# A nanobody against an archaeal response regulator

A phenylalanine in a loop of the target forms a backbone hydrogen bond with the starting nanobody, beside a helical face of mixed greasy and charged residues. The target is a two-component system response regulator from a Thermoplasmatota archaeon, possibly just one domain of it.

Target sequence: MKKIIAVDDELDLLFTIKKVIEYSNDDYKVTTIDSGKKLFQQLKKETPDLILLDIMMPVENGWEIHKKIKSTPEWSRIPIIFISSVVDDTSKRTAREMGDDYLEKPFTFDDLNTKIKNVLNKIK

Starting nanobody: EVQLVESGGGLVQAGGSLGLSCSASGLTFRNYIMGWYRQAPGKQREFVARIYVGVLTEYADTVKGRFTISRDNAKNTVYLQMNSLKPEDTAVYYCSSKLLGGTPYWGQGTLVTVSS

This is the structural model for those sequences.
């Protein structure tokens, strides 16, 4: 069972991501979270195999959340795929420097699935 | 250019059935989430049914058990089979298509009138 956390403030997108991932792979379980605060509460309870992290969120954006995760030793190895409407070269470079990936909105399920498989296969 | 064209609307008596279809062009159909929405006079457009990539479907509570959405990827077509129709199902029915995290495309709509 691979455990995935999806973090985005768009509830419709979160639930769609959960549905399509879990439908396509019985081994994947998605927990949907709509804020940084709830994400950190969940991380204290259980470490996921992957975080899908929206960048543009109110209160605490995805870059701030990413920085906190990577600076915390027990969480710093969790792979992250950023999800964003805008992914400039600087953002791409920052993600790569920390061993993470990105996915630009809008995307297909095939795009999402390929990114997830690539990251989870590297964890072995 | 993406185009969605609905057909199959018409007048039907309460308790009857009607099948809608929506032909899509200008997109890689199998990659899109397809849906049906409806708008009754004086009301906001509301969700009816959605079919994701594959066979996963969703329905509004008001149509569960009566309506069935399906798709044929070879024909670039999504369908809505409507059974046990009620006067409150009277609306213009719109086809939609979208990618994840994207803005939907809309068809022009097809009118369904259910008489008592």
């Amino acid at each position: 069972m691979k455990k995935i956390i999806a973090v985005d403030d768009e509830l419709d997108l979160l639930f769609t991501i959960k549905k399509v991932i879990e439908y396509s792979n019985d081994d994947y379980k998605v927990t949907t979270i709509d804020s940084g605060k709830k994400l950190f509460q969940q991380l204290k309870k259980e470490t996921p195999d992957l975080i899908l992290l929206d960048i543009m969120m109110p209160v605490e954006n995805g870059w701030e959340i990413h920085k906190k995760i990577k600076s915390t030793p027990e969480w710093s190895r969790i792979p992250i795929i950023f999800i964003s409407s805008v992914v400039d070269d600087t953002s791409k470079r920052t993600a790569r420097e920390m061993g993470d990936d990105y996915l630009e909105k809008p995307f297909t399920f095939d795009d999402l699935n390929t990114k997830i498989k690539n990251v989870l296969n590297k964890i072995k | 250019e993406v185009q969605l064209v609905e057909s199959g609307g018409g007048l039907v008596q309460a308790g009857g059935s009607l099948g809608l279809s929506c032909s899509a062009s200008g997109l890689t159909f199998r990659n899109y989430i397809m849906g049906w929405y409806r708008q009754a006079p004086g009301k906001q457009r509301e969700f009816v049914a959605r079919i994701y990539v594959g066979v996963l479907t969703e329905y509004a509570d008001t149509v569960k058990g009566r309506f069935t959405i399906s798709r044929d990827n070879a024909k670039n077509t999504v369908y809505l089979q409507m059974n046990s129709l009620k006067p409150e199902d009277t609306a213009v029915y719109y086809c939609s298509s979208k990618l994840l995290g994207g803005t939907p495309y809309w068809g022009q709509g097809t009118l369904v009138t259910v008489s008592s």

Every structure and binding effect here is a computer prediction, not a measurement. Numbering runs sequentially along each chain, without an antibody scheme. Each candidate carries swaps in the nanobody and is compared with the parent, the best design so far.

## CDR3 and CDR1

Q: Is the interaction with the target likely to be reinforced by Leu99Phe with Leu100Asp?

A: No, it is likely to be badly undermined. In the parent, Leu99 rests on target Pro106, while Leu100 lies against target Leu13, Thr16, Phe107, Thr108 and Phe109 and makes the backbone bond to Phe107. The candidate finds no reliable docking position. Burying a charge in this greasy patch is probably costly, though the swaps are not separated here.

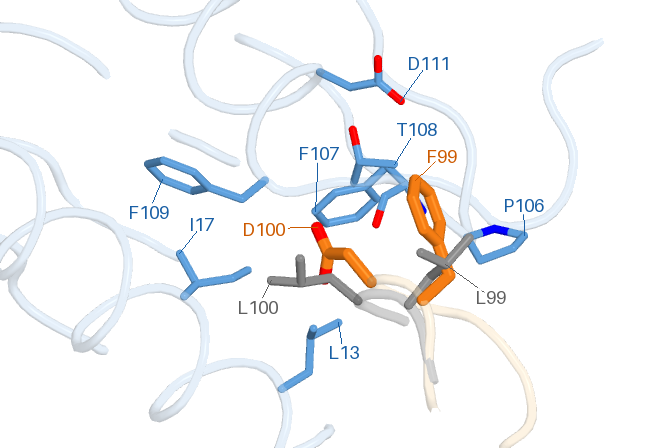
Leu99Phe and Leu100Asp laid onto the parent's pose near target Leu13, Pro106, Phe107 and Phe109, with old side chains gray, new ones orange and target residues blue. In every panel, a dashed line is a polar contact in that particular model; the text goes by what most predictions agree on, which may be fewer bonds.

Q: Should I expect Ile33Arg with Gly102Arg to boost binding?

A: No, expect a steep decline. Ile33 only grazes target Thr16, as Gly102 does target Pro106. With both arginines, the model cannot place the nanobody confidently. Either long, charged side chain may crowd the interface.

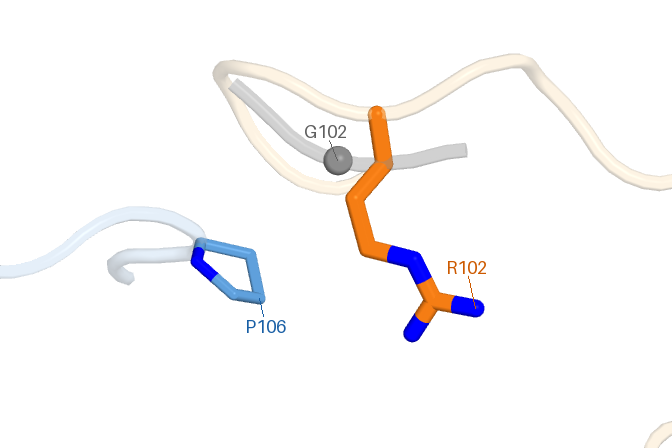
Gly102Arg beside target Pro106.

## CDR2 and the CDR3 flanks

Q: Is the Tyr52Ser candidate predicted to outperform the parent at binding?

A: No, it is predicted to underperform. Tyr52 covers target Thr16, Lys19 and Val20, whereas serine holds no lasting contact. Binder Val53 picks up target Val20 and Tyr23, and Leu100 lets go of target Thr108. Serine is probably too small and polar to cover this stretch of helix.

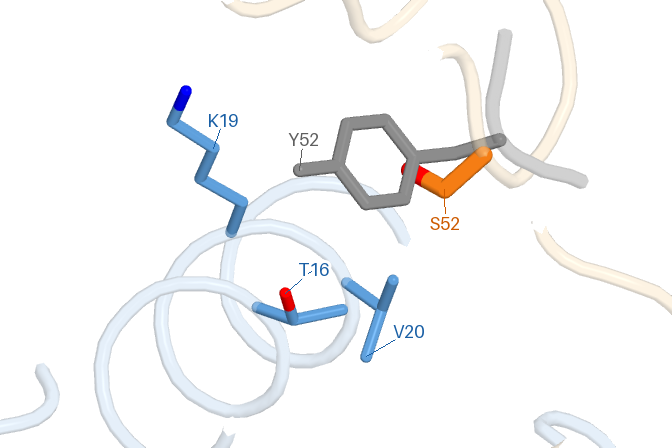
Tyr52Ser near target Thr16, Lys19 and Val20.

Q: True or false: the Gly102Ser candidate and the parent are predicted to bind about equally?

A: False, its predicted binding is worse. Serine presses on target Pro106, which glycine merely brushes, but binder Leu100 loses target Thr108 and Phe109. A side chain here may nudge CDR3 out of place.

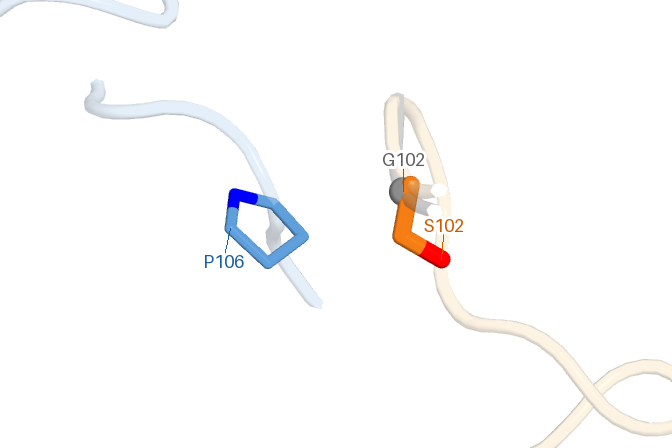
Gly102Ser beside target Pro106.

Q: Is Tyr52Arg likely to reinforce the interaction?

A: No, it likely undermines it severely. The tyrosine's contacts with target Thr16, Lys19 and Val20 give way to an uncertain pose. A positive charge plausibly suits neither the lysine nor the greasy valine.

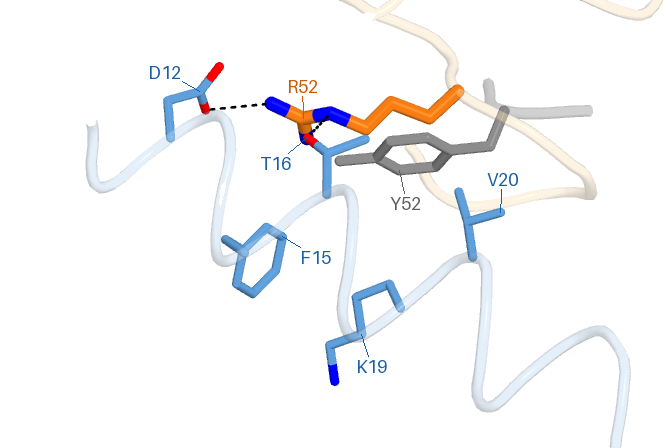
Tyr52Arg among target Asp12, Phe15, Thr16, Lys19 and Val20.

Q: Should I expect a boost in binding from Val53Leu with Gly101Asn?

A: No, expect a large drop. Val53 skims target Phe109, and Gly101 skims target Leu13, Lys105 and Pro106. No dependable complex emerges with the larger residues. Space may be short at either position.

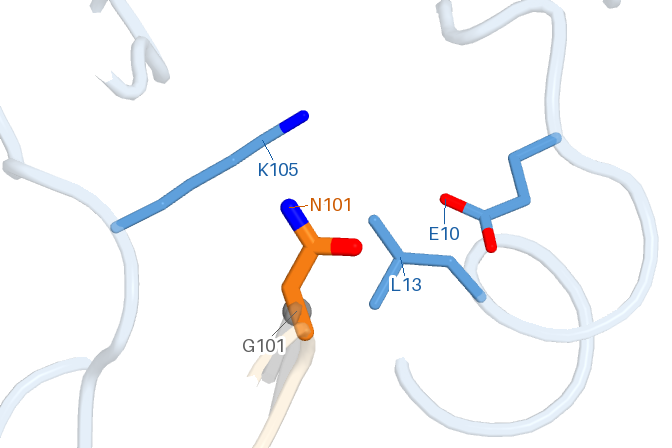
Gly101Asn near target Glu10, Leu13 and Lys105.

Q: Does the Tyr52Leu candidate outperform the parent in predicted binding?

A: Yes, it outperforms and becomes the parent. Of the tyrosine's three partners, leucine keeps only target Thr16, and binder Leu100 loses target Thr108. However, binder Arg50 gains a hydrogen bond to Thr16, and Val53 settles against target Tyr23. A compact hydrophobic residue seems to let its neighbours approach while providing cover that serine and arginine do not.

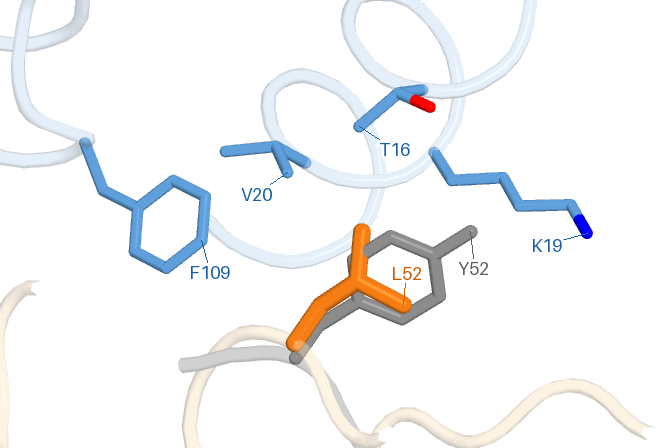
Tyr52Leu near target Thr16, Lys19, Val20 and Phe109.

Q: True or false: adding Leu99Phe alone leaves predicted binding about equal?

A: False, predicted binding is far worse. Leucine sits on target Pro106, while the phenylalanine candidate has no trustworthy pose. The rigid ring may not fit there. This swap could therefore account for the earlier result with Leu100Asp, leaving the aspartate's own cost unknown.

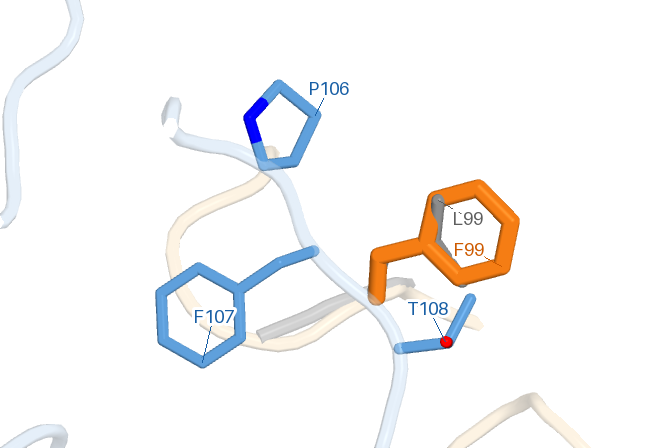
Leu99Phe near target Pro106, Phe107 and Thr108.

## Around target Tyr23 and Phe107

Q: Is the interaction likely to be reinforced by Gly54Ala?

A: No, it is likely left as is, and the parent stays. The added methyl turns a glancing contact with target Tyr23 into real packing, but binder Glu58 stops packing against target Lys19. The two changes may cancel.

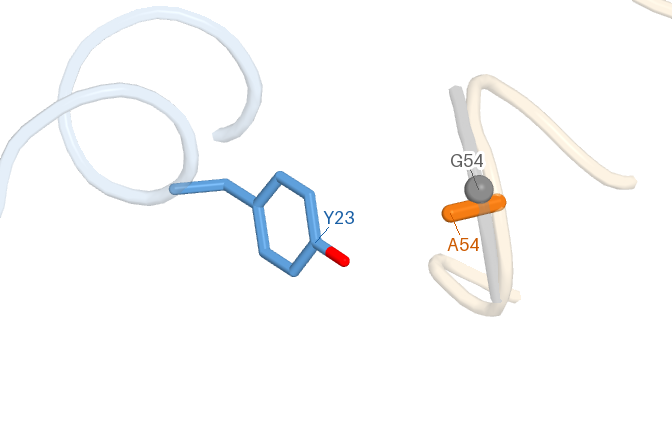
Gly54Ala beside target Tyr23.

Q: Should I expect Gly54Asp with Leu100Lys to boost binding?

A: No, expect a sharp decline. Gly54 lies at the edge of target Tyr23, and Leu100 nestles against target Leu13, Thr16, Phe107 and Phe109. The candidate does not dock convincingly. Lysine in that largely nonpolar patch is a natural suspect, but the aspartate may share the blame.

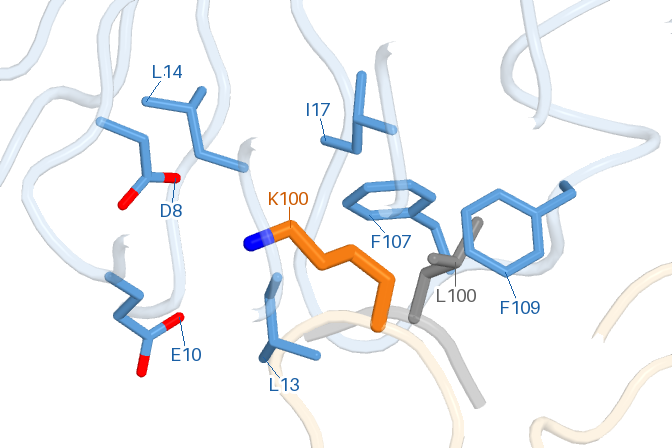
Leu100Lys among target Leu13, Ile17, Phe107 and Phe109.

Q: Is the candidate with Val55Thr and Leu100Ile predicted to outperform the parent?

A: Yes, it comes out ahead in predicted binding, and both swaps carry forward. Val55 hardly reaches target Tyr23, whereas the similarly shaped but polar Thr55 makes a backbone hydrogen bond with it. Ile100 loses target Leu13 and Phe109 but keeps Thr16, Phe107 and the backbone bond to Phe107. Its branched side chain may favor the extended backbone that such pairing needs. Neither swap can be credited alone.

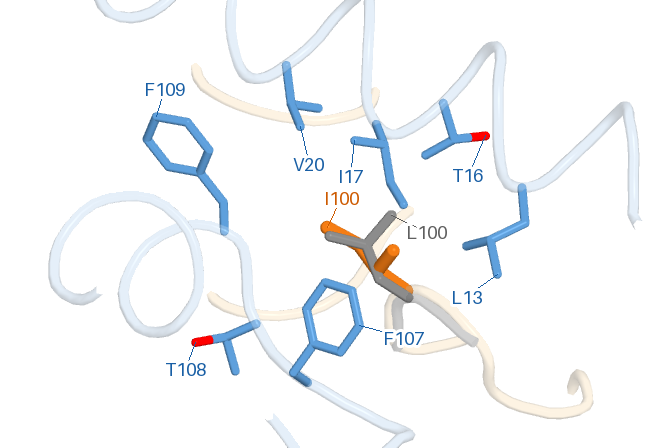
Leu100Ile among target Leu13, Thr16, Phe107 and Phe109.

## The rim of the interface

Q: True or false: the Arg30Gln candidate and the parent are expected to bind about equally?

A: True, they are predicted to be about equal, so Arg30 stays. Arginine forms a salt bridge with target Asp110, and glutamine has no steady partner. The bridge may be worth little because water competes for charges at an interface's edge.

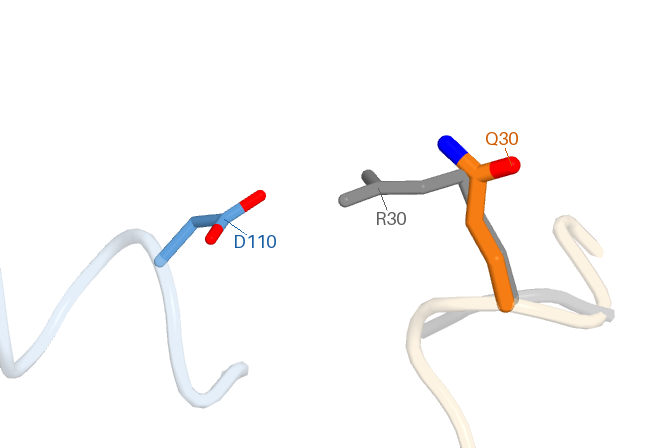
Arg30Gln near target Asp110.

Q: On this parent, is Gly102Ser likely to reinforce the interaction?

A: No, it likely undermines it again. Serine once more leans on target Pro106, and this time binder Ile100 loses target Thr16. In both backgrounds, the new contact comes with poorer packing at position 100.

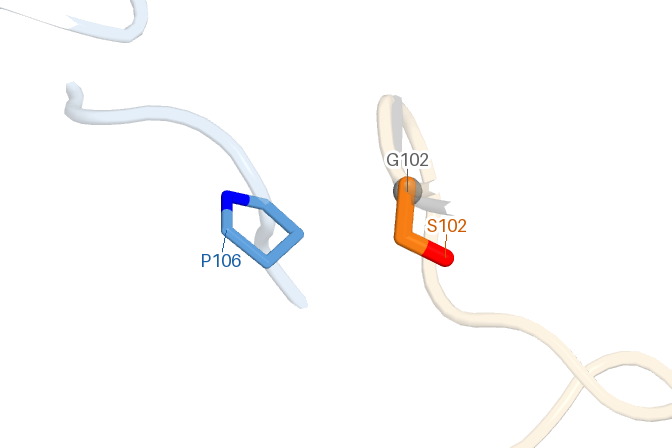
Gly102Ser next to target Pro106.

Q: Should I expect Ile33Leu with Val53Tyr to boost binding?

A: No, expect a major decline. Leu33 loses isoleucine's faint touch on target Thr16, and Tyr53 meets the same target residues as valine, Tyr23 and Phe109. Binder Arg50 loses its bond to Thr16, Glu58 loses its packing on target Lys19, and Thr55 trades its backbone bond with Tyr23 for a different hydrogen bond. The bulky ring may displace CDR2, though Leu33 could contribute.

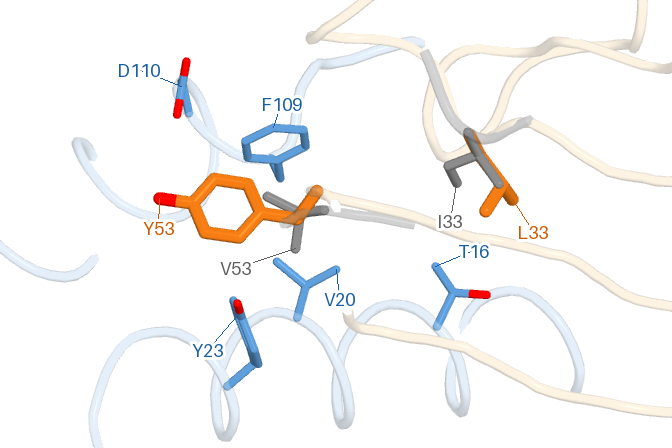
Val53Tyr and Ile33Leu near target Thr16, Val20, Tyr23 and Phe109.

Q: Does the Gly102Ala candidate outperform the parent in predicted binding?

A: No, it underperforms. Alanine packs against target Pro106 more than glycine does, and nothing else is lost, so the contacts do not explain the result. Since serine also fares worse, the loop may need glycine's backbone freedom.

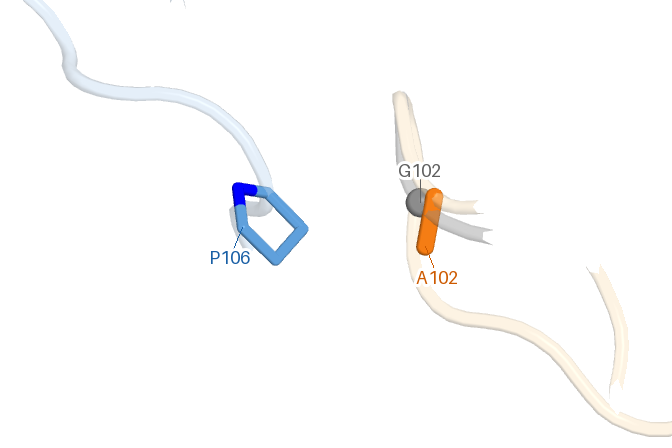
Gly102Ala beside target Pro106.

Q: True or false: Thr55Ser with Glu58Leu is predicted to bind about as well as the parent?

A: False, it is predicted to bind worse. Ser55 drops the bond to target Tyr23, and Leu58 exchanges glutamate's packing and salt bridge with target Lys19 for contact with target Phe15. Binder Arg50 loses its bond to target Thr16, while Leu52 and Leu56 leave target Val20. Either swap may loosen CDR2.

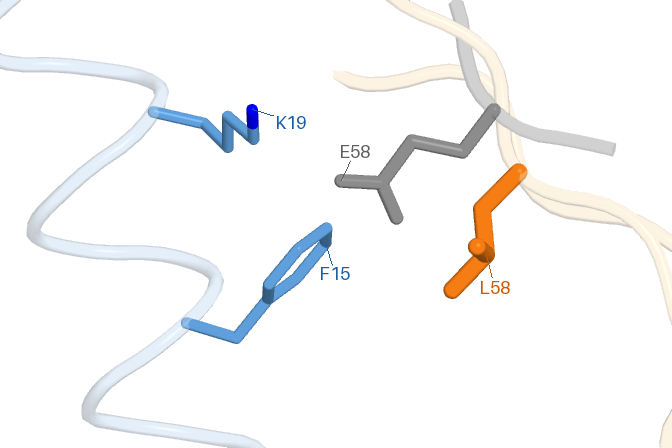
Glu58Leu near target Phe15 and Lys19.

Q: Is the interaction likely to be reinforced by Leu56Phe?

A: No, it is likely undermined. Leucine spans target Lys19, Val20 and Tyr23, whereas phenylalanine keeps only Lys19 and reaches target Phe15. Binder Val53 loses Tyr23, Glu58 loses its packing on Lys19, and another hydrogen bond replaces Thr55's backbone bond to Tyr23. The ring seems to pull CDR2 out of its fit along the helix.

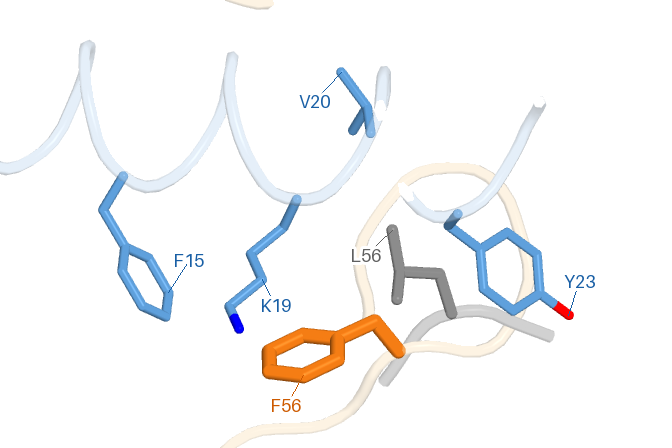
Leu56Phe among target Phe15, Lys19, Val20 and Tyr23.

## The whole interface

The best design carries Tyr52Leu, Val55Thr and Leu100Ile. It is predicted to bind far better than the starting nanobody, with moderate confidence in the modelled interface.

Final sequence: EVQLVESGGGLVQAGGSLGLSCSASGLTFRNYIMGWYRQAPGKQREFVARILVGTLTEYADTVKGRFTISRDNAKNTVYLQMNSLKPEDTAVYYCSSKLIGGTPYWGQGTLVTVSS

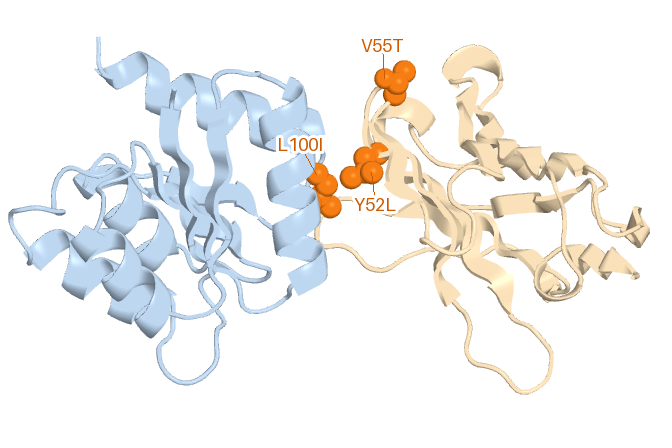
The final complex, with the target pale blue, the binder pale orange and the side chains that differ from the start as orange spheres.

The predictions favor medium-sized aliphatic side chains at the core. In CDR3, binder Ile100 covers target Thr16 and Phe107 and pairs with the Phe107 backbone, while Leu99 rests on target Pro106. In CDR2, Leu52 meets target Val20, Val53 meets target Tyr23 and Phe109, and Leu56 spans target Lys19, Val20 and Tyr23.

Polar partners surround this core. Binder Thr55 bonds with target Tyr23, Glu58 pairs with target Lys19, and Arg50 and Lys98 pair with target Asp12, with Arg50 also bonding to Thr16. Binder positions 30 and 54 tolerate glutamine and alanine respectively.

The predictions favor keeping glycine at binder position 102, and avoiding phenylalanine at 56 and 99 and serine or arginine at 52. Charge at 100 and extra bulk at 53 or 101 also look risky, although those swaps appear only in pairs.